# Fitting a nanobody to a single-stranded DNA-binding protein

How do you grip a surface that mixes acids, a base and exposed hydrophobic side chains? Charged groups need partners to repay the cost of shedding water, while nonpolar ones need a close fit. That is the problem at this site on the single-stranded DNA-binding protein of Enterococcus plantarum.

The target sequence: MERGSLMNADNLVVLNGRLTKEVDLRYSQNGNAVAKFTVAVSRSRKEQDGSRKADFHNCIAFLKTAEIIADHFIKGSMIGIVGELQDNNYEKDGVKHYNKQIVVDTFGFRESRASSDN

The starting nanobody: QVQLQESGGGLVQAGGSLRLSCAASGSTSSIIRMGWYRQAPGKQRELVAVILRRNINYADSVKGRFTISRDNAKNTVYLQMDSLRPEDTAVYYCNAKTSSDLDVLYWGQGTQVTVSS

Computed backbone of the complex, before any changes:
């Protein structure tokens, strides 16, 4: 963390998981990048059939972080993120939607041990 | 560092086509992003198209009419502009970003595109 980022010690999220689909990279009229993506994280507890359930976490990244993530990670890639949990609430057709998203501060490559034989 | 030189601008009738080129020289192996911006008289500079290693993005106003492409052997990006409209009239600027400094954009000098009705 080199930019003097103000990490909120009371609101810290660390995820290691896989992208569920291609990163949705968009640019504003001014050329500022925004990337939206979803990280699937397996739960530690196994089910009776030996499988593990996954939770799906919506993430958003901005500017250079957005561009790097979109350019270097594809569907199924392992990724580690550090960020902050924020509300993403909205109202549509009179119905309130209470959502969360993770605003990415930093990220890292997380190749599986089997795939990192290079 | 990186130097950028645009070419291919000119005068064209509405409905016509032009192809802009942007040749990069210098430390080109570090380029991770190239793009085109445009600025019409009295307006703010706006994004037209961006190309990364795996991603291409267009402004909504040009989707379906403009195509950005890259020739890595020549360190050149192109903007193919079809179905041109008078509102596409502007100075078109090439830019680049390098991996060595993600906060700095390198800019070309610009090339004039004029679309007559």
């Amino acid at each position: 963390m080199e930019r003097g980022s103000l990490m909120n010690a009371d609101n810290l999220v660390v995820l290691n998981g896989r992208l569920t689909k291609e990163v949705d990279l968009r640019y504003s009229q001014n050329g500022n990048a925004v990337a939206k993506f979803t990280v699937a994280v397996s739960r530690s507890r196994k089910e009776q059939d030996g499988s593990r359930k996954a939770d799906f976490h919506n993430c958003i990244a901005f500017l250079k972080t957005a561009e790097i993530i979109a350019d270097h990670f594809i569907k199924g890639s392992m990724i580690g993120i550090v960020g902050e949990l924020q509300d993403n609430n909205y109202e549509k057709d009179g119905v309130k939607h209470y959502n969360k998203q993770i605003v990415v501060d930093t990220f890292g490559f997380r190749e599986s041990r089997a795939s990192s034989d290079n | 560092q990186v130097q950028l030189q645009e070419s291919g601008g000119g005068l064209v009738q509405a409905g016509g086509s032009l192809r802009l080129s942007c040749a990069a020289s210098g430390s080109t192996s570090s380029i991770i992003r190239m793009g085109w911006y445009r600025q019409a008289p009295g307006k703010q500079r706006e994004l037209v198209a961006v190309i990364l290693r795996r991603n291409i993005n267009y402004a909504d106003s040009v989707k379906g009419r403009f195509t950005i492409s890259r020739d890595n052997a020549k360190n050149t990006v192109y903007l193919q502009m079809d179905s041109l409209r008078p509102e596409d009239t502007a100075v078109y600027y090439c830019n680049a970003k390098t991996s060595s400094d993600l906060d700095v954009l390198y800019w070309g000098q610009g090339t004039q595109v004029t679309v007559s009705s």

Residues are numbered sequentially along each chain, with no antibody scheme. Every structure and change in binding here comes from computation rather than experiment.

The nanobody's CDR loops meet a target helix bearing K64, E67 and D71, while CDR2 and the framework cover a strand bearing L25 and Y27. Each mutant is built from the incumbent, the best design so far, and compared with it.

## The helix face and the strand beside it

What happens with K97N and D103W in CDR3? The mutant is predicted to bind far worse. In the incumbent, K97 forms a salt bridge with the target's E67, and D103 with its K64. Both replacements are neutral, which may matter, but no reliable pose emerges to show how.

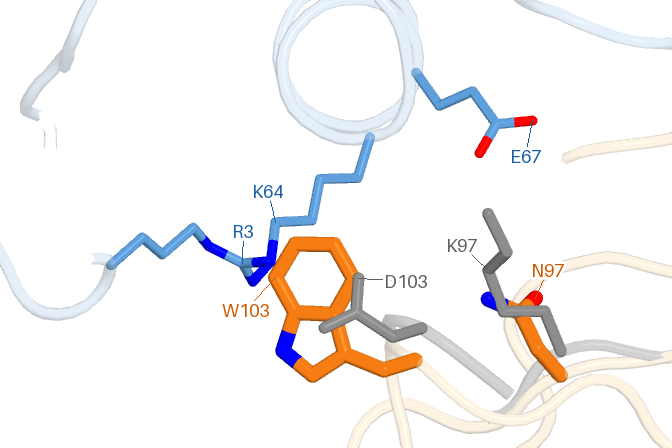
K97N and D103W, overlaid on the earlier pose near target K64 and E67, with old side chains gray, new ones orange and target residues blue. Each close-up shows one of several predicted models, with close polar atoms joined by dashes; only those that persist from model to model count as bonds in the text.

How do L52A in CDR2 and L102V in CDR3 fare? Predicted affinity is lower. V102 still rests against the target's K64, but A52 gives up leucine's packing on target E67 and D71, only grazing L25 and Y27. Neighboring CDR2 hydrogen bonds also disappear, so alanine may be too small to seat the loop.

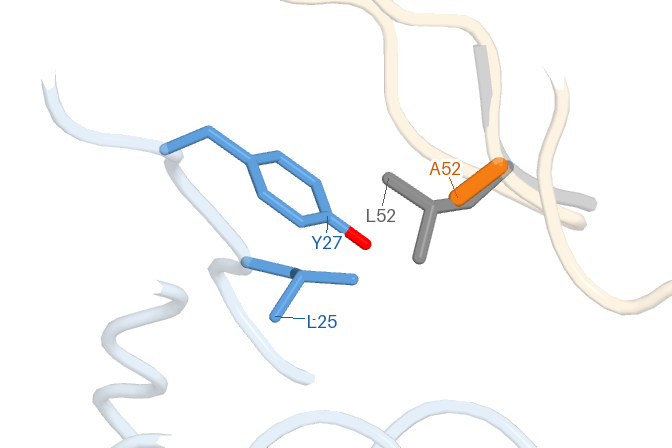
L52A near target L25 and Y27, with the old binder overlaid on the new pose.

What about two aromatics in CDR2, L52Y and R54F? They are predicted to diminish binding sharply, and the placement becomes uncertain. Phenylalanine cannot reproduce R54's salt bridge with the target's E22, and tyrosine may crowd the helix where leucine fits.

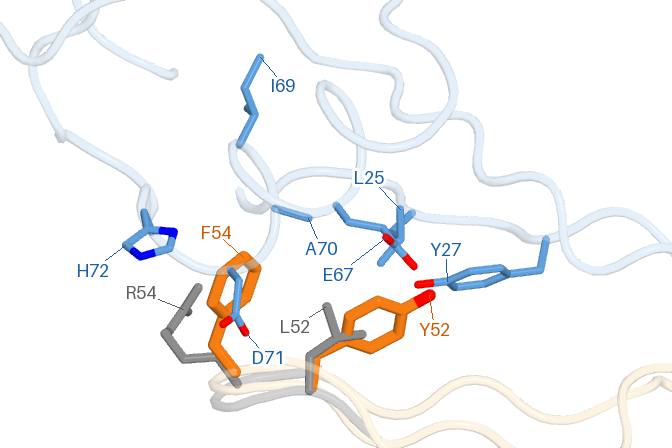
L52Y and R54F, overlaid on the earlier pose near target Y27, E67 and D71.

What do R53N in CDR2 and D103S in CDR3 do? Predicted affinity falls steeply, with no dependable pose. These short, neutral side chains replace the salt-bridge partners of the target's D71 and K64, respectively, and either loss could contribute.

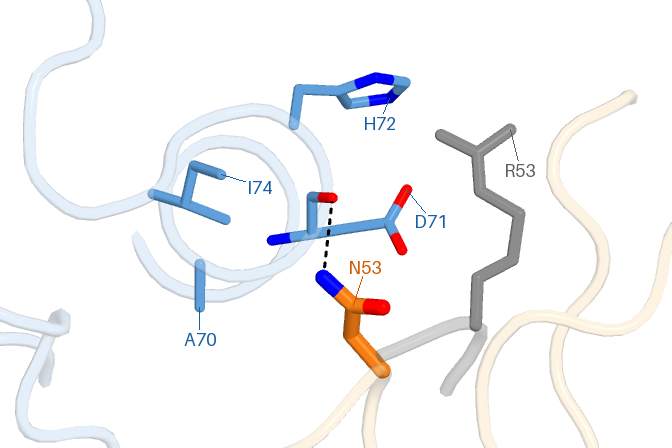
R53N near target A70, D71 and H72.

How does V50F work out in CDR2? This mutant is predicted to bind much worse. V50 packs against the target's Y27, and although two rings can stack, there may be no room for another here. The modelled pose is too uncertain to confirm a clash.

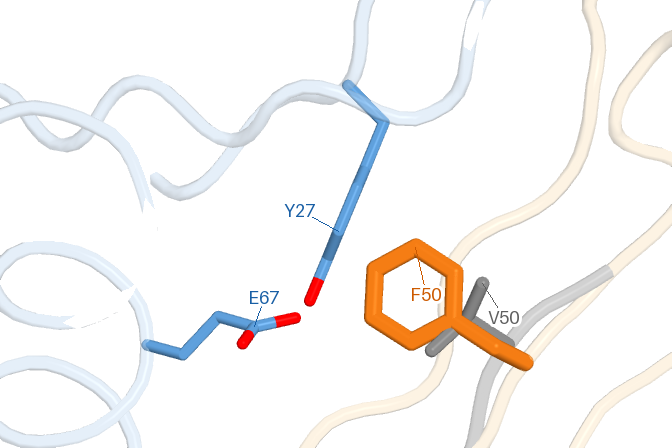
V50F, overlaid on the earlier pose near target Y27 and E67.

## Around E67 and D71

What comes of R33K in CDR1 with L102E in CDR3? The pair is predicted to boost binding and becomes the incumbent. K33 keeps the salt bridge to the target's E67 and also packs against it. E102 turns a nonpolar contact with target K64 into a salt bridge, while the binder's K97 and D103 lose theirs. Matching an acid to the lysine plausibly helps, though neither change is isolated.

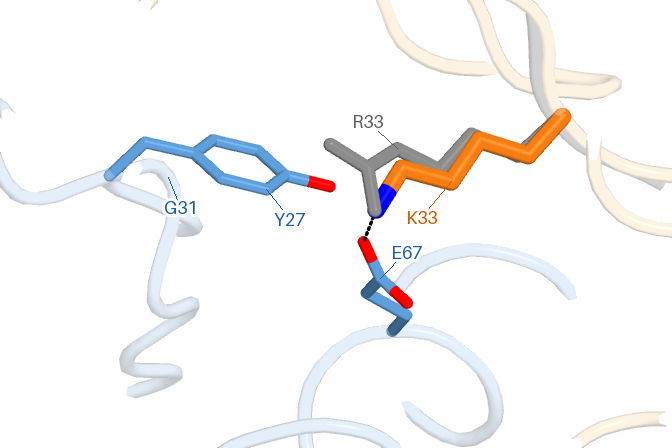
R33K near target Y27, G31 and E67.

What does R53N do alone? Predicted affinity is far lower. Asparagine still packs against and hydrogen-bonds to the target's D71, but arginine's bond to target H72 goes, as does the salt bridge from the binder's R54 to target E22. Arginine's reach and charge may help position the whole loop.

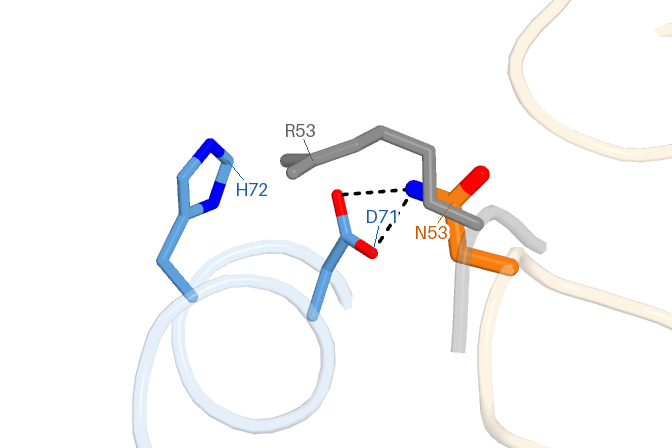
R53N beside target D71 and H72.

How do V50L and L52W play out in CDR2? The mutant is predicted to bind far worse and has no convincing pose. Both changes stay hydrophobic but add bulk, where V50 meets the target's Y27 and L52 meets its helix. Overcrowding is a reasonable guess.

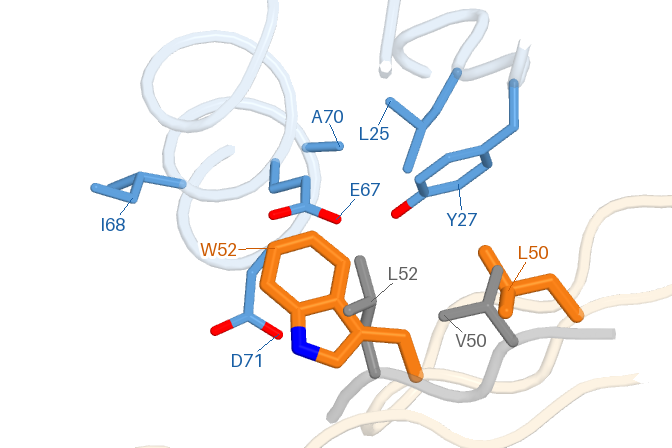
V50L and L52W near target Y27, E67 and D71.

And K97N by itself? It is predicted to diminish binding greatly, leaving the pose unresolved. K97 only brushes the target's E67 in this incumbent, so direct contacts do not explain the result. Its charge may act at a distance, or it may support CDR3's shape.

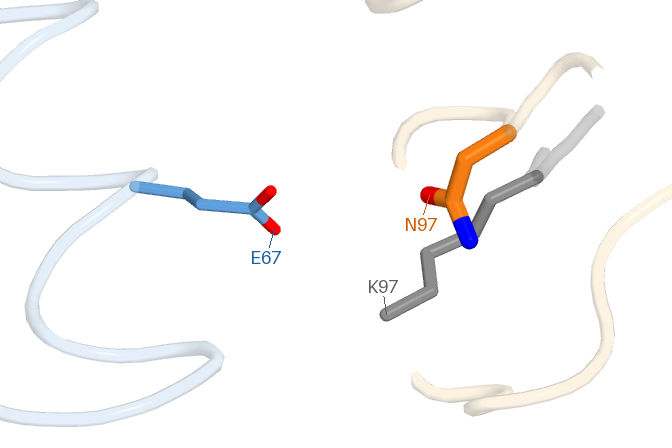
K97N near target E67.

## The two ends of the helix

What follows from K33R in CDR1 with N55R in CDR2? Predicted affinity is higher, making this the new incumbent. N55 packs on the target's L25 and hydrogen-bonds to its A70 backbone. The longer R55 keeps both contacts, adds a salt bridge to target E22, and bonds to target V23's backbone and, through its own backbone, to D71. Arginine suits such a spot, rich in acids and carbonyls.

The restored R33 holds target E67 and reaches the G31 backbone, while the binder's E102 loses its salt bridge. R55 looks the likelier source of the gain, but the two changes share the result.

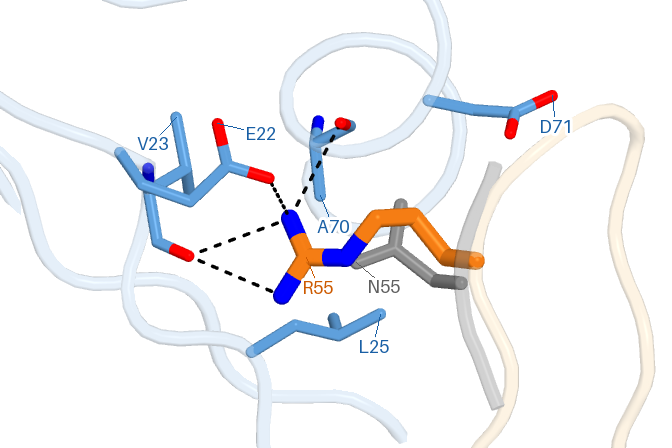
N55R among target E22, V23, L25, A70 and D71.

What effect do S99Y and D101A have in CDR3? Predicted affinity is about the same, so the incumbent stays. Both original residues merely skim the target's K64, as does A101. Y99 gains packing on target I68, perhaps offset by the binder's R33 and R55 losing contact with the target's G31 backbone and L25.

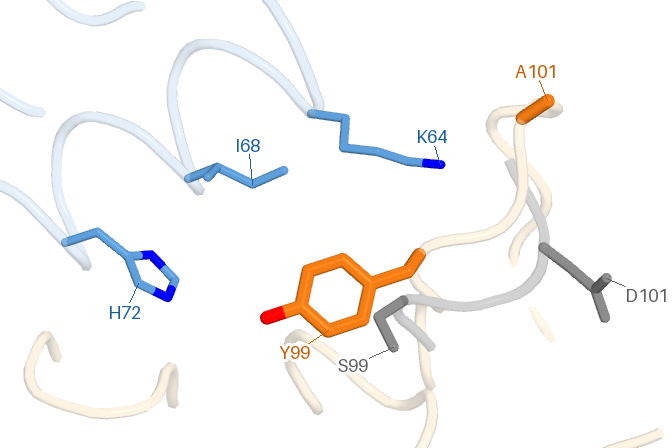
S99Y and D101A near target K64, I68 and H72.

How about N57L in CDR2 with S99V in CDR3? The mutant is predicted to bind much worse. V99, like serine, hardly reaches the target's K64. L57 packs on target L25 and Y27 but cannot make asparagine's hydrogen bond to the L25 backbone, and the binder's R54 loses its salt bridge. That polar anchor may matter more than extra hydrophobic surface.

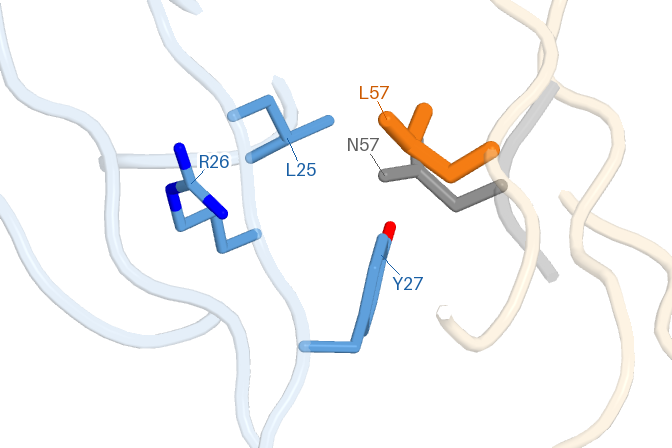
N57L beside target L25, R26 and Y27.

## From K64 to D71

What does I32R do in CDR1? It is predicted to boost binding and takes over as incumbent. Isoleucine only grazes the target's K64, whereas arginine packs along it and forms a salt bridge with target E67, which the binder's K97 no longer bridges. The new pairing apparently outweighs the repulsion from the nearby lysine.

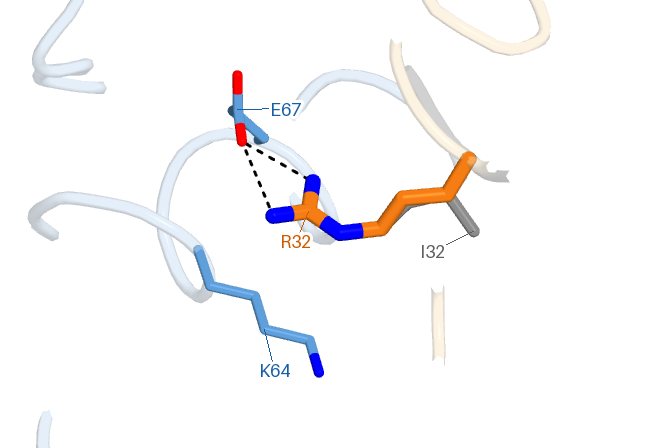
I32R beside target K64 and E67.

What if L52R and R53I move an arginine along CDR2? Predicted affinity drops a long way. R52 forms a salt bridge with the target's D71 but loses leucine's packing on E67. I53 makes no lasting contact, and the hydrogen bonds from position 53 vanish. A well-matched charge seems unable to make up for a disturbed loop.

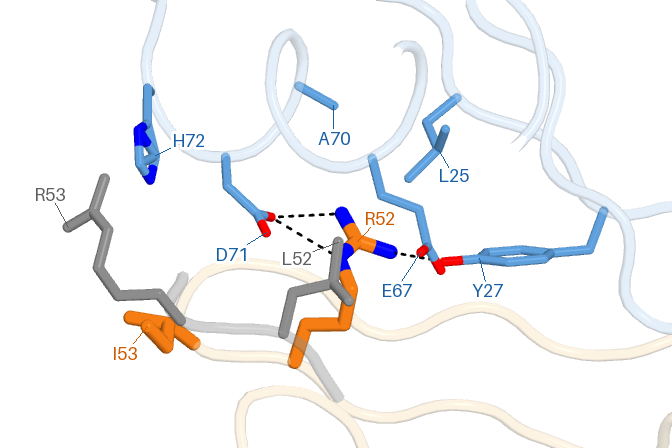
L52R and R53I near target E67, D71 and H72.

How does L52Q fare? It is predicted to bind far worse, with no trustworthy pose. Glutamine is close to leucine in size, but polar. Although the target's E67 and D71 are acids, L52 may be covering their nonpolar carbons, a job an amide does poorly.

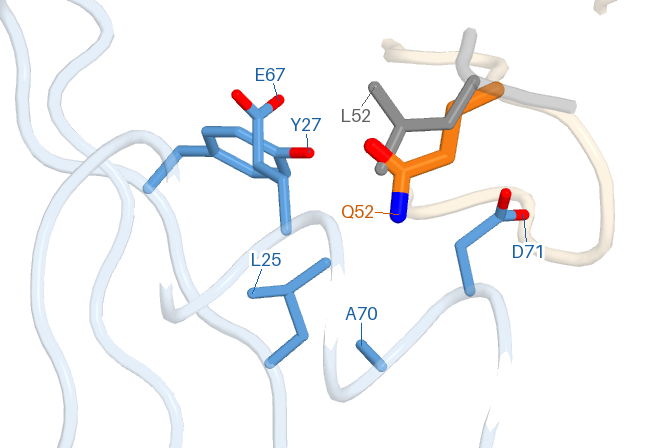
L52Q near target Y27, E67 and D71.

What about S99L and D103N in CDR3? Predicted binding is essentially unchanged, and the incumbent remains. L99 hydrogen-bonds to the target's K64 through its backbone, while the binder's E46 loses a bond to target Q29. Neither D103 nor N103 holds a steady contact, which may be why that charge is dispensable here.

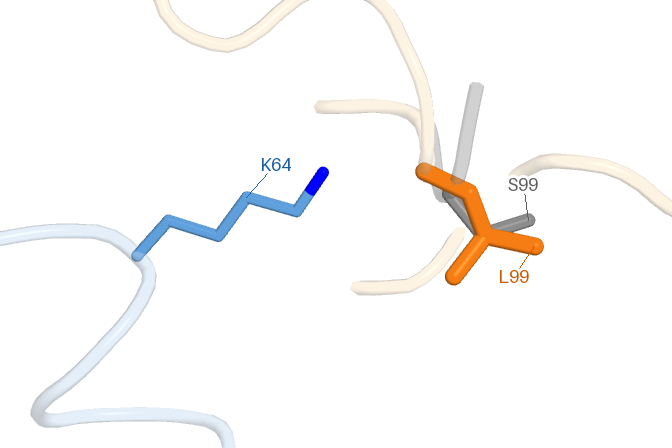
S99L near target K64.

And S100T in CDR3? Predicted affinity stays level, so the change is not kept. Serine only brushes the target's K64 and threonine has no steady contact, suggesting that this position lies outside the working interface.

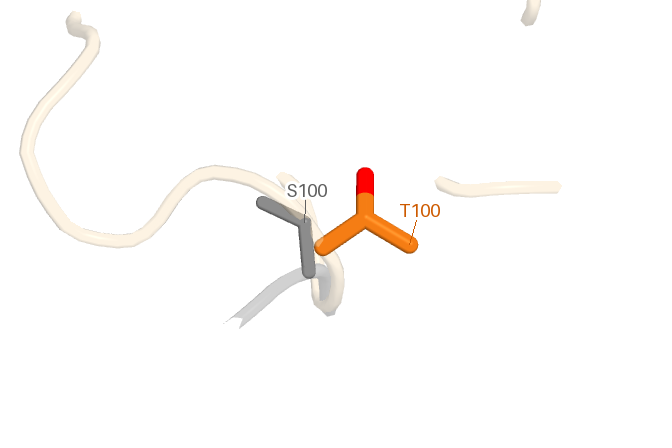
S100T, with no target residue close enough to draw.

## What the target wants

The best design carries I32R, N55R and L102E. It has a confidently modelled interface and is predicted to bind far better than the start.

Its sequence: QVQLQESGGGLVQAGGSLRLSCAASGSTSSIRRMGWYRQAPGKQRELVAVILRRRINYADSVKGRFTISRDNAKNTVYLQMDSLRPEDTAVYYCNAKTSSDEDVLYWGQGTQVTVSS

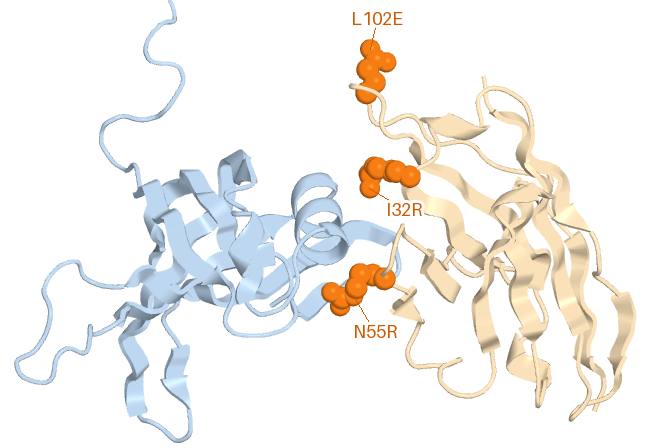
The final complex, with the target pale blue, the binder pale orange and side chains that differ from the start as orange spheres.

The predictions favor long, positive side chains facing the target's acids: binder R32 and R33 at E67, R53 at D71, and R54 and R55 at E22 and nearby backbone groups. They also favor keeping the binder's K97, despite its intermittent contact.

Nonpolar fit appears just as important. The binder's V50 suits target Y27 and its L52 suits the helix, while N57 supplies a hydrogen bond to the strand. Framework residues Y37, E46 and L47 cover the target's Y27 to G31 stretch, but go untested. Binder positions 99 to 101 look more permissive, and E102 keeps no contact in the end.

The predictions argue against extra bulk at binder position 50, a different size or polarity at 52, asparagine at 53 or 97, and probably the loss of the polar side chain at 57.